# Tuning an antibody against a Methanobrevibacter redox protein

The target was a redox-active disulfide protein from Methanobrevibacter, or possibly one domain of it. The site centred on the loop bearing its Cys-Pro-His-Cys motif and took in several neighbouring loops.

Target sequence: MVYKVEVFTSPTCPHCPGAVRLVEKAKEELGDALDVTIYNTAEAEAMEIARKYHIMYVPTIIIDGEIKFQGAPSYDELMAELK

Starting antibody Fv: VH: QVQLPESGPRLVKPSETLSLTCSVSGESITAGGNYWTWIRQHPGKGLEWIGNIFPGGTADYSPSLKTRLTISIDTSKNQFYLRLNSATAADTAVYYCAREGYDFLSYRFAQPGMDVWGQGTTVTVSS VL: DIVMTQSPLSLPVTPGEPASISCRSSQSLVNEYGINFLDWYLQKPGQSPQLLIYLASNRASGVPDRFSGSGSGTYFTLKISRVEAEDVGVYYCMQLYNEPFTFGQGTKVEIK

Modelled complex:
């Protein structure tokens, strides 16, 4: 089963690079079990998708269409959602 | 309008735990998506970022303190906390809590940075 | 950790004259969108720090327009166009590019 992981970021978000690195580390560990997409709301298409999810804050991590984290989680917290 | 008074013991013995509370008034601690931050200032020295917490329990810590440090939040009390274990004289400082700006859906100006600060509380670690 | 170095560490000023403080980072603070993650804070004597400038060049709410920030990458400047007596205190730059967020060592601005 493949987890669909979507990370929402913005150009001015200081905590977003950390969230991206955590998800990229998870992708390195879990390989083809994760389908990772990184969105930046500087892009109009990404902003529209964020609105559809009702995202209020960045970083936001969505797993299989559900908001799982607002703010950057710990690696252990992230991996617990991907077991 | 928004105020962040710090409270806790002013004197802590070496090897004991330094515990501080930041009480957020004038807004809900969960409003606006802010990080809630601890910063300290050693006597005669500059500022040191210690760590922060996002409502929902996500905390991040300065690597130099990470093994001794816990930052936690109680949204029902509108407070967040600093707990620093195994205190030494090197932990003597003025401790500030601060509101660390969030980034909202707009990529312009969530105003990242510490835009509201508490008045600071001096903690001395001494026998 | 990103090291922030301020210059000068002490800055005596005459009221009415301009002042300039520099801040240099050990790593670039600009992202791929051209955003520089650099703040300036002022700590007046006996007070908590207050945010002056965020993201290198934006004045925080209520900050007088005599304060301006500039720079990109690894070198940043805070300027006060005409220093007033109320501007004395210690000025800090801070990077928010990578955790742990780190401050410069401070620049003490004082009259005379």
């Amino acid at each position: 089963m493949v987890y669909k992981v979507e990370v929402f970021t913005s150009p001015t978000c200081p905590h977003c690079p950390g969230a991206v690195r955590l998800v990229e580390k998870a992708k390195e560990e879990l390989g083809d079990a994760l389908d990772v997409t990184i969105y930046n709301t500087a892009e109009a298409e990404a902003m529209e998708i964020a609105r559809k999810y009702h995202i209020m804050y960045v970083p936001t991590i969505i797993i299989d269409g559900e908001i799982k984290f607002q703010g950057a989680p710990s690696y252990d917290e992230l991996m617990a959602e991907l077991k | 309008q928004v105020q962040l008074p710090e409270s806790g013991p002013r004197l802590v013995k070496p090897s004991e735990t330094l515990s501080l509370t930041c009480s957020v008034s004038g807004e809900s601690i969960t409003a606006g998506g802010n990080y809630w931050t601890w910063i300290r200032q050693h006597p005669g020295k500059g500022l040191e970022w210690i760590g922060n917490i996002f409502p929902g329990g996500t905390a991040d810590y300065s690597p130099s303190l990470k093994t001794r440090l816990t930052i936690s939040i109680d949204t029902s009390k509108n407070q967040f906390y600093l707990r620093l274990n195994s205190a030494t004289a090197a932990d003597t400082a003025v401790y500030y809590c601060a509101r660390e700006g969030y980034d909202f859906l707009s990529y312009r100006f969530a105003q990242p940075g510490m835009d509201v600060w508490g008045q600071g509380t001096t903690v001395t670690v001494s026998s | 950790d990103i090291v922030m170095t301020q210059s000068p560490l002490s800055l005596p000023v005459t009221p009415g004259e301009p002042a300039s403080i520099s801040c240099r980072s050990s790593q670039s603070l600009v992202n791929e969108y051209g955003i520089n993650f650099l703040d300036w804070y002022l700590q007046k004597p006996g007070q908590s720090p207050q945010l002056l400038i965020y993201l290198a060049s934006n004045r925080a709410s209520g900050v007088p327009d005599r304060f301006s920030g500039s720079g990109s990458g690894t070198y940043f400047t805070l300027k006060i166009s005409r220093v007033e007596a109320e501007d004395v205190g210690v000025y800090y730059c801070m990077q928010l590019y990578n955790e742990p967020f780190t401050f410069g060592q401070g620049t003490k601005v004082e009259i005379k």

All structures and changes in binding described here came from computation, not experiment. Residues are numbered sequentially along each chain, without an antibody numbering scheme.

At the start, the light chain cradled target Pro11 through Pro14, both chains met target His15, and heavy CDR-H3 reached across to target Met47, Ile55 and Val58. Each variant was compared with the parent, meaning the best design up to that point.

## Around the target's cysteine loop

Light Leu55→Ile was predicted to impair binding. This CDR-L2 leucine had rested against target Thr12, and the variant gave no reliable pose. Isoleucine is equally hydrophobic but branches nearer the backbone, so shape may have mattered here.

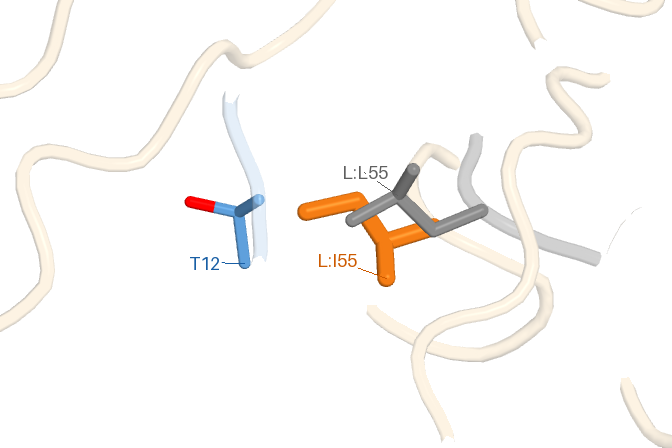
Light Leu55→Ile beside target Thr12, with the old side chain in gray, the new one in orange and target residues in blue. Only one of the repeated predictions is pictured each time, with dashes for its possible hydrogen bonds; the text follows the consensus of the predictions, so the two can differ.

With heavy Gln111→Asp, computed binding went down. The CDR-H3 glutamine had made no consistent contact with the target, and the aspartate variant could not be placed with confidence. A shorter, charged side chain may have disturbed the loop, though no contact showed this.

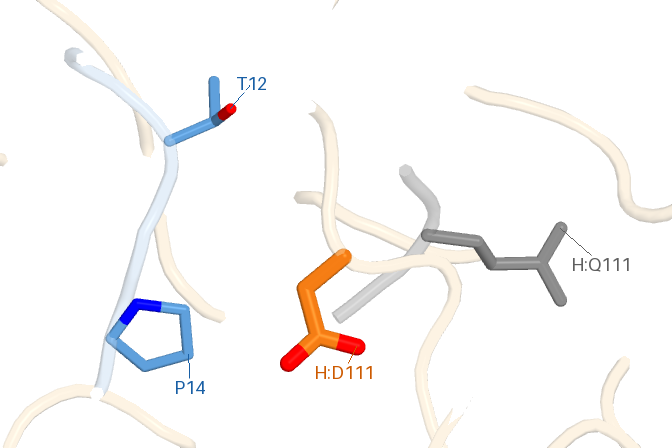
Heavy Gln111→Asp with target Thr12 and Pro14.

Light Leu55→Gln scored below the parent. A polar amide replaced the leucine lying against target Thr12, and the pose was again uncertain. Taken with isoleucine, this suggested that the spot suited leucine's combination of shape and nonpolar surface.

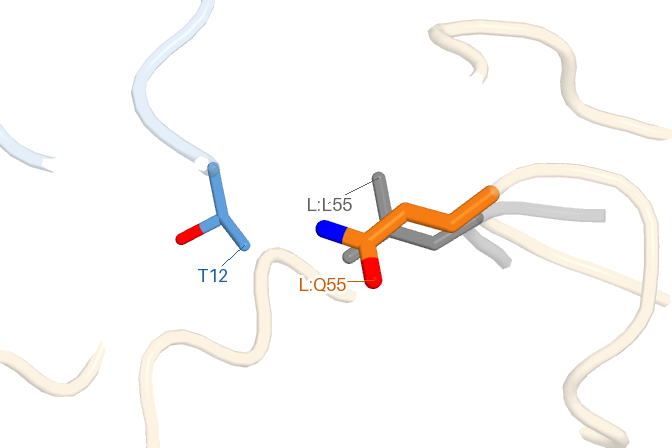
Light Leu55→Gln next to target Thr12.

Light Asn31→Val left computed binding about level. The CDR-L1 asparagine had hydrogen-bonded to the backbone of target Pro11, whereas valine only grazed target Pro11 and Pro17.

Contacts also shifted in CDR-H3. Heavy Asp103 lost its packing on target Cys13 and Val58 and its backbone bond to the latter, while heavy Tyr102 gained a hydrogen bond to target Ser10 and packing on Thr12 and Cys13. The gains may have offset the losses, and the parent stayed unchanged.

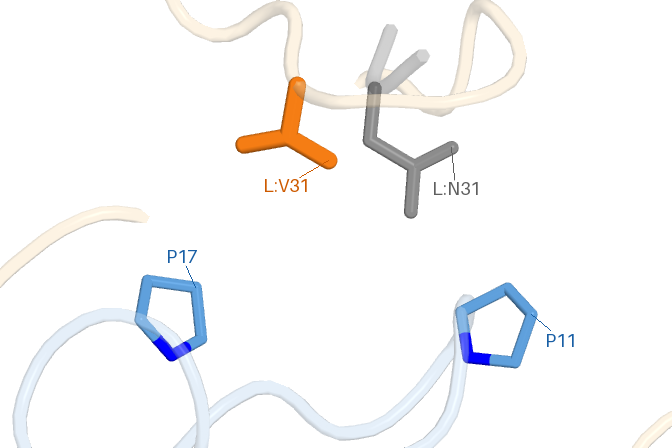
Light Asn31→Val with target Pro11 and Pro17.

## The heavy-chain loops

Heavy Gly56→Arg was predicted to boost binding, and the variant became the parent. The CDR-H2 glycine had no steady hold on the target, while arginine brushed target Tyr57 and Gln70. Its long side chain plausibly extended the edge of the interface, although such faint contact explained the gain only in part.

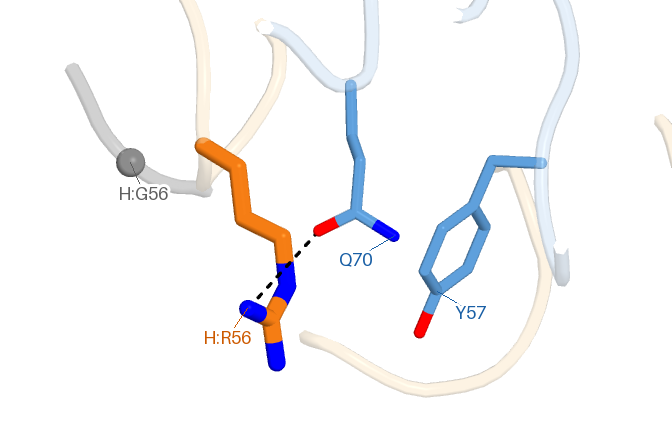
Heavy Gly56→Arg with target Tyr57 and Gln70.

The modelled interface deteriorated with heavy Gln111→His. Neither residue touched the target consistently, but heavy Tyr107 lost its packing against target Pro11. Since aspartate had also fared worse, glutamine may have helped to set the shape of CDR-H3.

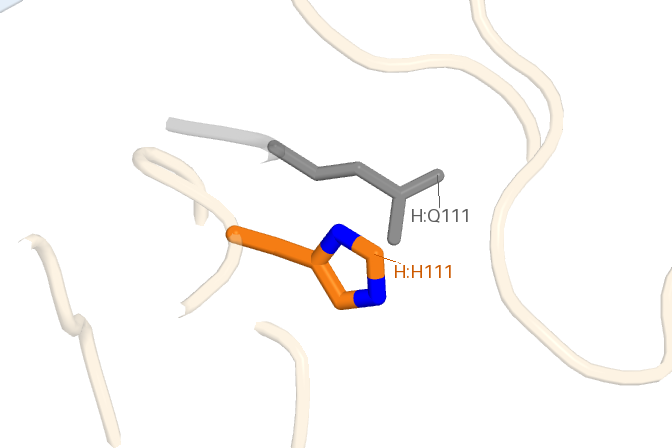
Heavy Gln111→His, with no target residue close enough to be drawn.

Heavy Gly33→Pro scored about the same as the parent and was not kept. In CDR-H1, glycine had only skimmed target Tyr57, whereas proline packed against it. Proline often sits well on an aromatic ring, but its backbone restrictions may have cancelled the benefit.

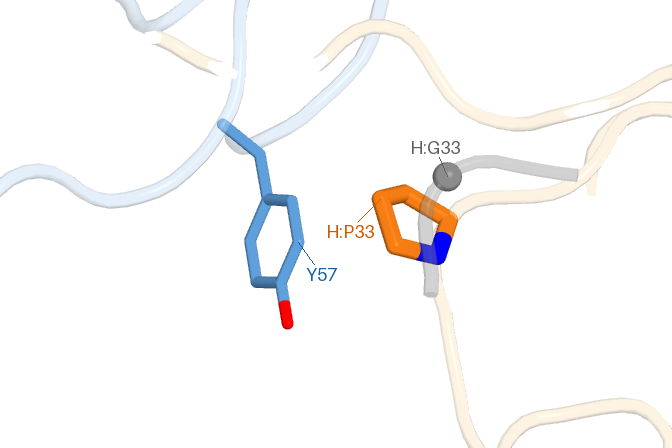
Heavy Gly33→Pro near target Tyr57, with the old binder laid onto the new pose.

## The CDR-L1 and CDR-H2 flanks

After light Ile35→Pro, computed binding went down sharply. The CDR-L1 isoleucine had packed on target Pro11 and Thr12, and no dependable pose emerged without it. Proline has less reach and lacks a backbone NH, so it may have both removed packing and distorted the loop.

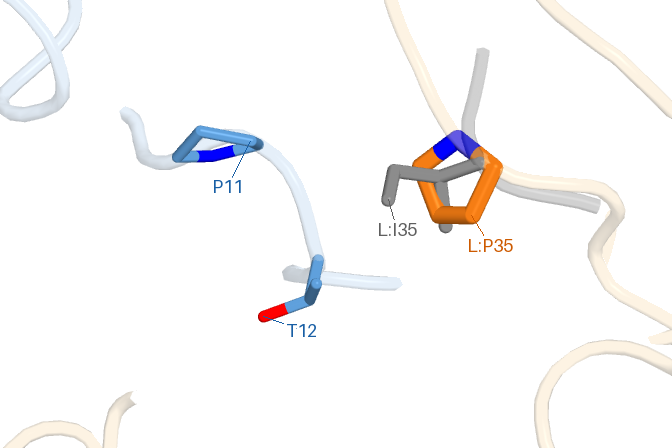
Light Ile35→Pro with target Pro11 and Thr12, the variant laid onto the earlier design's pose.

Heavy Thr58→Leu was predicted to diminish binding. In the parent, this CDR-H2 threonine lay against target Glu77, while leucine lay against target Gly71 instead. A small polar side chain perhaps suited this margin better, but the exchange of contacts did not settle the cause.

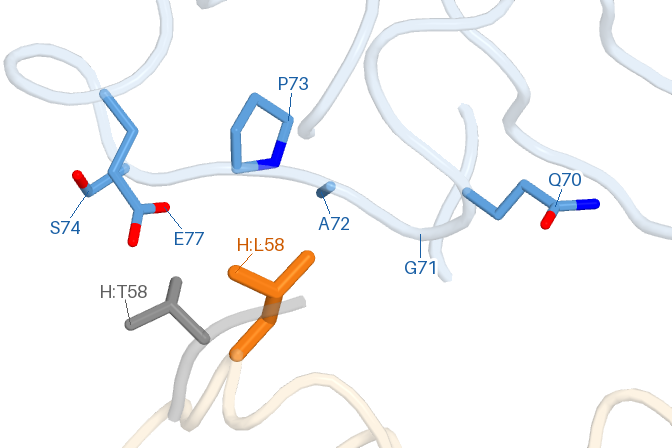
Heavy Thr58→Leu with target Gln70, Gly71, Ala72, Pro73, Ser74 and Glu77.

Heavy Arg56→Ser scored below the parent, so arginine stayed. Arginine had lightly touched target Tyr57 and Gln70, and the serine variant's pose was uncertain. With both glycine and serine trailing arginine, length or positive charge seemed useful here, though the variants could not separate the two.

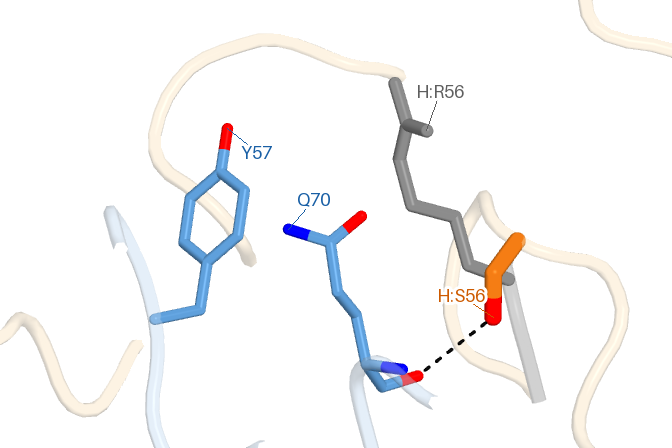
Heavy Arg56→Ser with target Tyr57 and Gln70.

## The cradle for target Pro14 and His15

With heavy Tyr35→Asn, the modelled interface improved, and the edit was carried forward. The CDR-H1 tyrosine had packed on target His15 and hydrogen-bonded to the backbone of target Ala72. Asparagine hydrogen-bonded to the histidine itself, and heavy Phe54 now packed on that ring too. The smaller amide probably gave the imidazole a polar partner while leaving room for the phenylalanine.

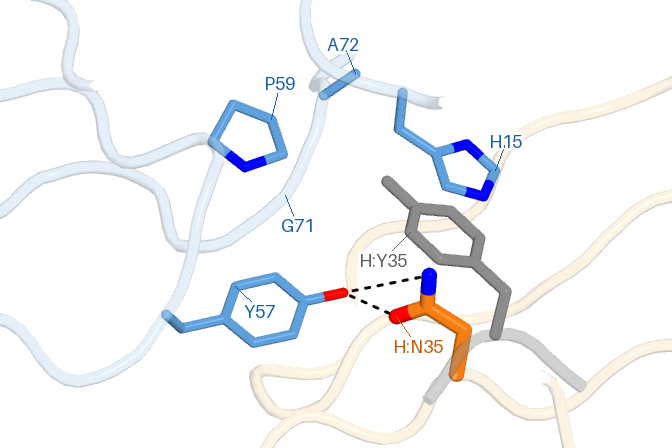
Heavy Tyr35→Asn with target His15, Tyr57, Pro59, Gly71 and Ala72.

Light Phe101→Gln was predicted to impair binding severely. The CDR-L3 phenylalanine had packed on target Pro14 and His15, but glutamine kept only a glancing contact with the histidine. A new hydrogen bond from the backbone of heavy Gly32 to target Tyr57 did not make up for it. This side of the cradle apparently needed a broad nonpolar face against the two rings.

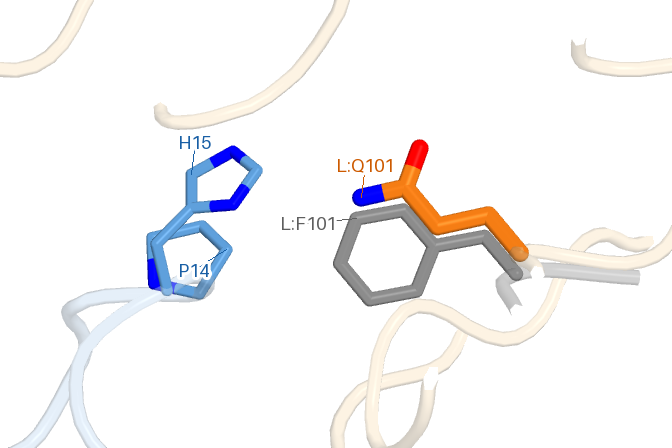
Light Phe101→Gln with target Pro14 and His15.

Light Phe37→Trp scored far below the parent. The CDR-L1 phenylalanine had fitted against target Thr12, Cys13 and Pro14, and the tryptophan variant had no trustworthy pose. Aromatic character was preserved, so the larger indole may simply have been too bulky.

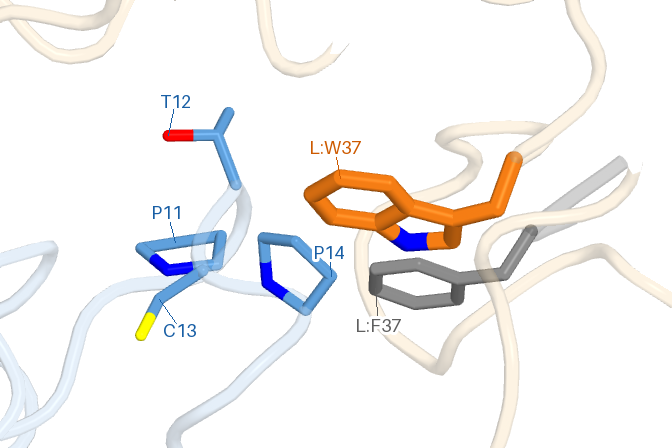
Light Phe37→Trp with target Pro11, Thr12, Cys13 and Pro14.

For heavy Glu100→Gly, computed binding went down. This CDR-H3 glutamate had both packed on and hydrogen-bonded to target His15, and glycine made no lasting contact. A carboxylate is a natural acceptor for an imidazole NH, so losing it was the likely cost, perhaps along with added loop flexibility.

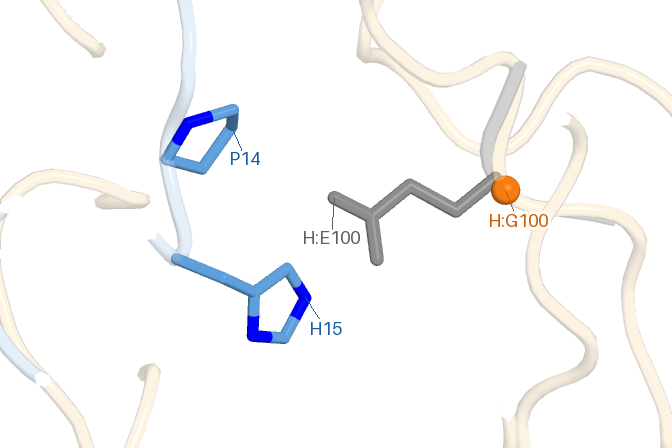
Heavy Glu100→Gly with target Pro14 and His15.

Heavy Pro112→Gln was predicted to improve binding greatly, and the variant became the parent. The CDR-H3 proline had packed on target Pro14, yet glutamine made no steady contact of its own.

The gains lay elsewhere: heavy Gly33 formed a backbone-to-backbone hydrogen bond with target Met56, heavy Phe54 packed on target Tyr57, and heavy Thr58 packed on target Gly71. Meanwhile, light Asn98 and light Glu99 lost their hydrogen bonds to target Arg21 and His15, respectively. Removing proline's constraint may have let the loop and the heavy chain settle differently.

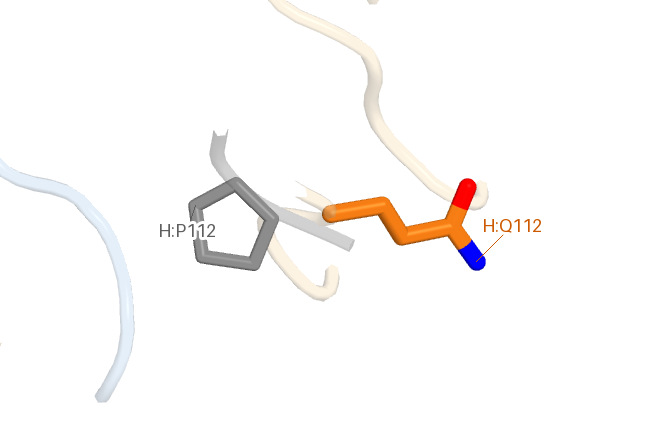
Heavy Pro112→Gln, with the old binder laid onto the new pose and no target residue near enough to be drawn.

## The assembled interface

The best design combined heavy Gly56→Arg, Tyr35→Asn and Pro112→Gln with an unchanged light chain. It scored far above the start, and its interface was predicted with confidence.

Its sequences: VH: QVQLPESGPRLVKPSETLSLTCSVSGESITAGGNNWTWIRQHPGKGLEWIGNIFPRGTADYSPSLKTRLTISIDTSKNQFYLRLNSATAADTAVYYCAREGYDFLSYRFAQQGMDVWGQGTTVTVSS VL: DIVMTQSPLSLPVTPGEPASISCRSSQSLVNEYGINFLDWYLQKPGQSPQLLIYLASNRASGVPDRFSGSGSGTYFTLKISRVEAEDVGVYYCMQLYNEPFTFGQGTKVEIK

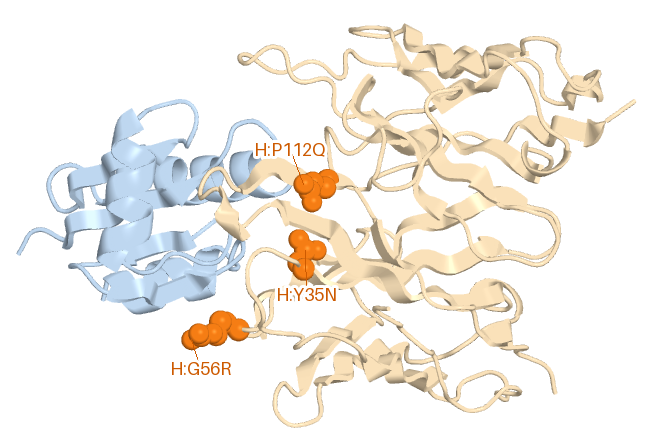
The whole final complex, with the target in pale blue, the binder in pale orange and side chains that differ from the start as orange spheres.

## What this target wants from a binder

Along target Pro11 to Pro14, the predictions favored closely fitted nonpolar side chains: light Ile35, Phe37, Leu55 and Phe101. Even the conservative swaps to isoleucine at light 55 and tryptophan at light 37 scored lower. Proline at light 35 and glutamine at light 55 or 101 were also disfavored.

Around target His15, the favored arrangement mixed polar partners with aromatic packing. Heavy Asn35, Asp60 and Glu100 supplied hydrogen bonds, while heavy Phe54 and light Phe101 supplied rings. The acid at heavy 100 was preferred to glycine, and the small amide at heavy 35 to tyrosine.

On the flank, the predictions preferred a long, basic side chain at heavy 56, which finally packed on target Gln70, and threonine over leucine at heavy 58.

In the final model, heavy Phe109 covered target Phe8 and Ile55 through Val58, and heavy Gln111 lay against target Thr12 and Pro14, although neither contact was tested by an edit in that pose. The predictions favored glutamine at both heavy 111 and 112, avoiding aspartate or histidine at the first and proline at the second, even where glutamine made no steady contact with the target.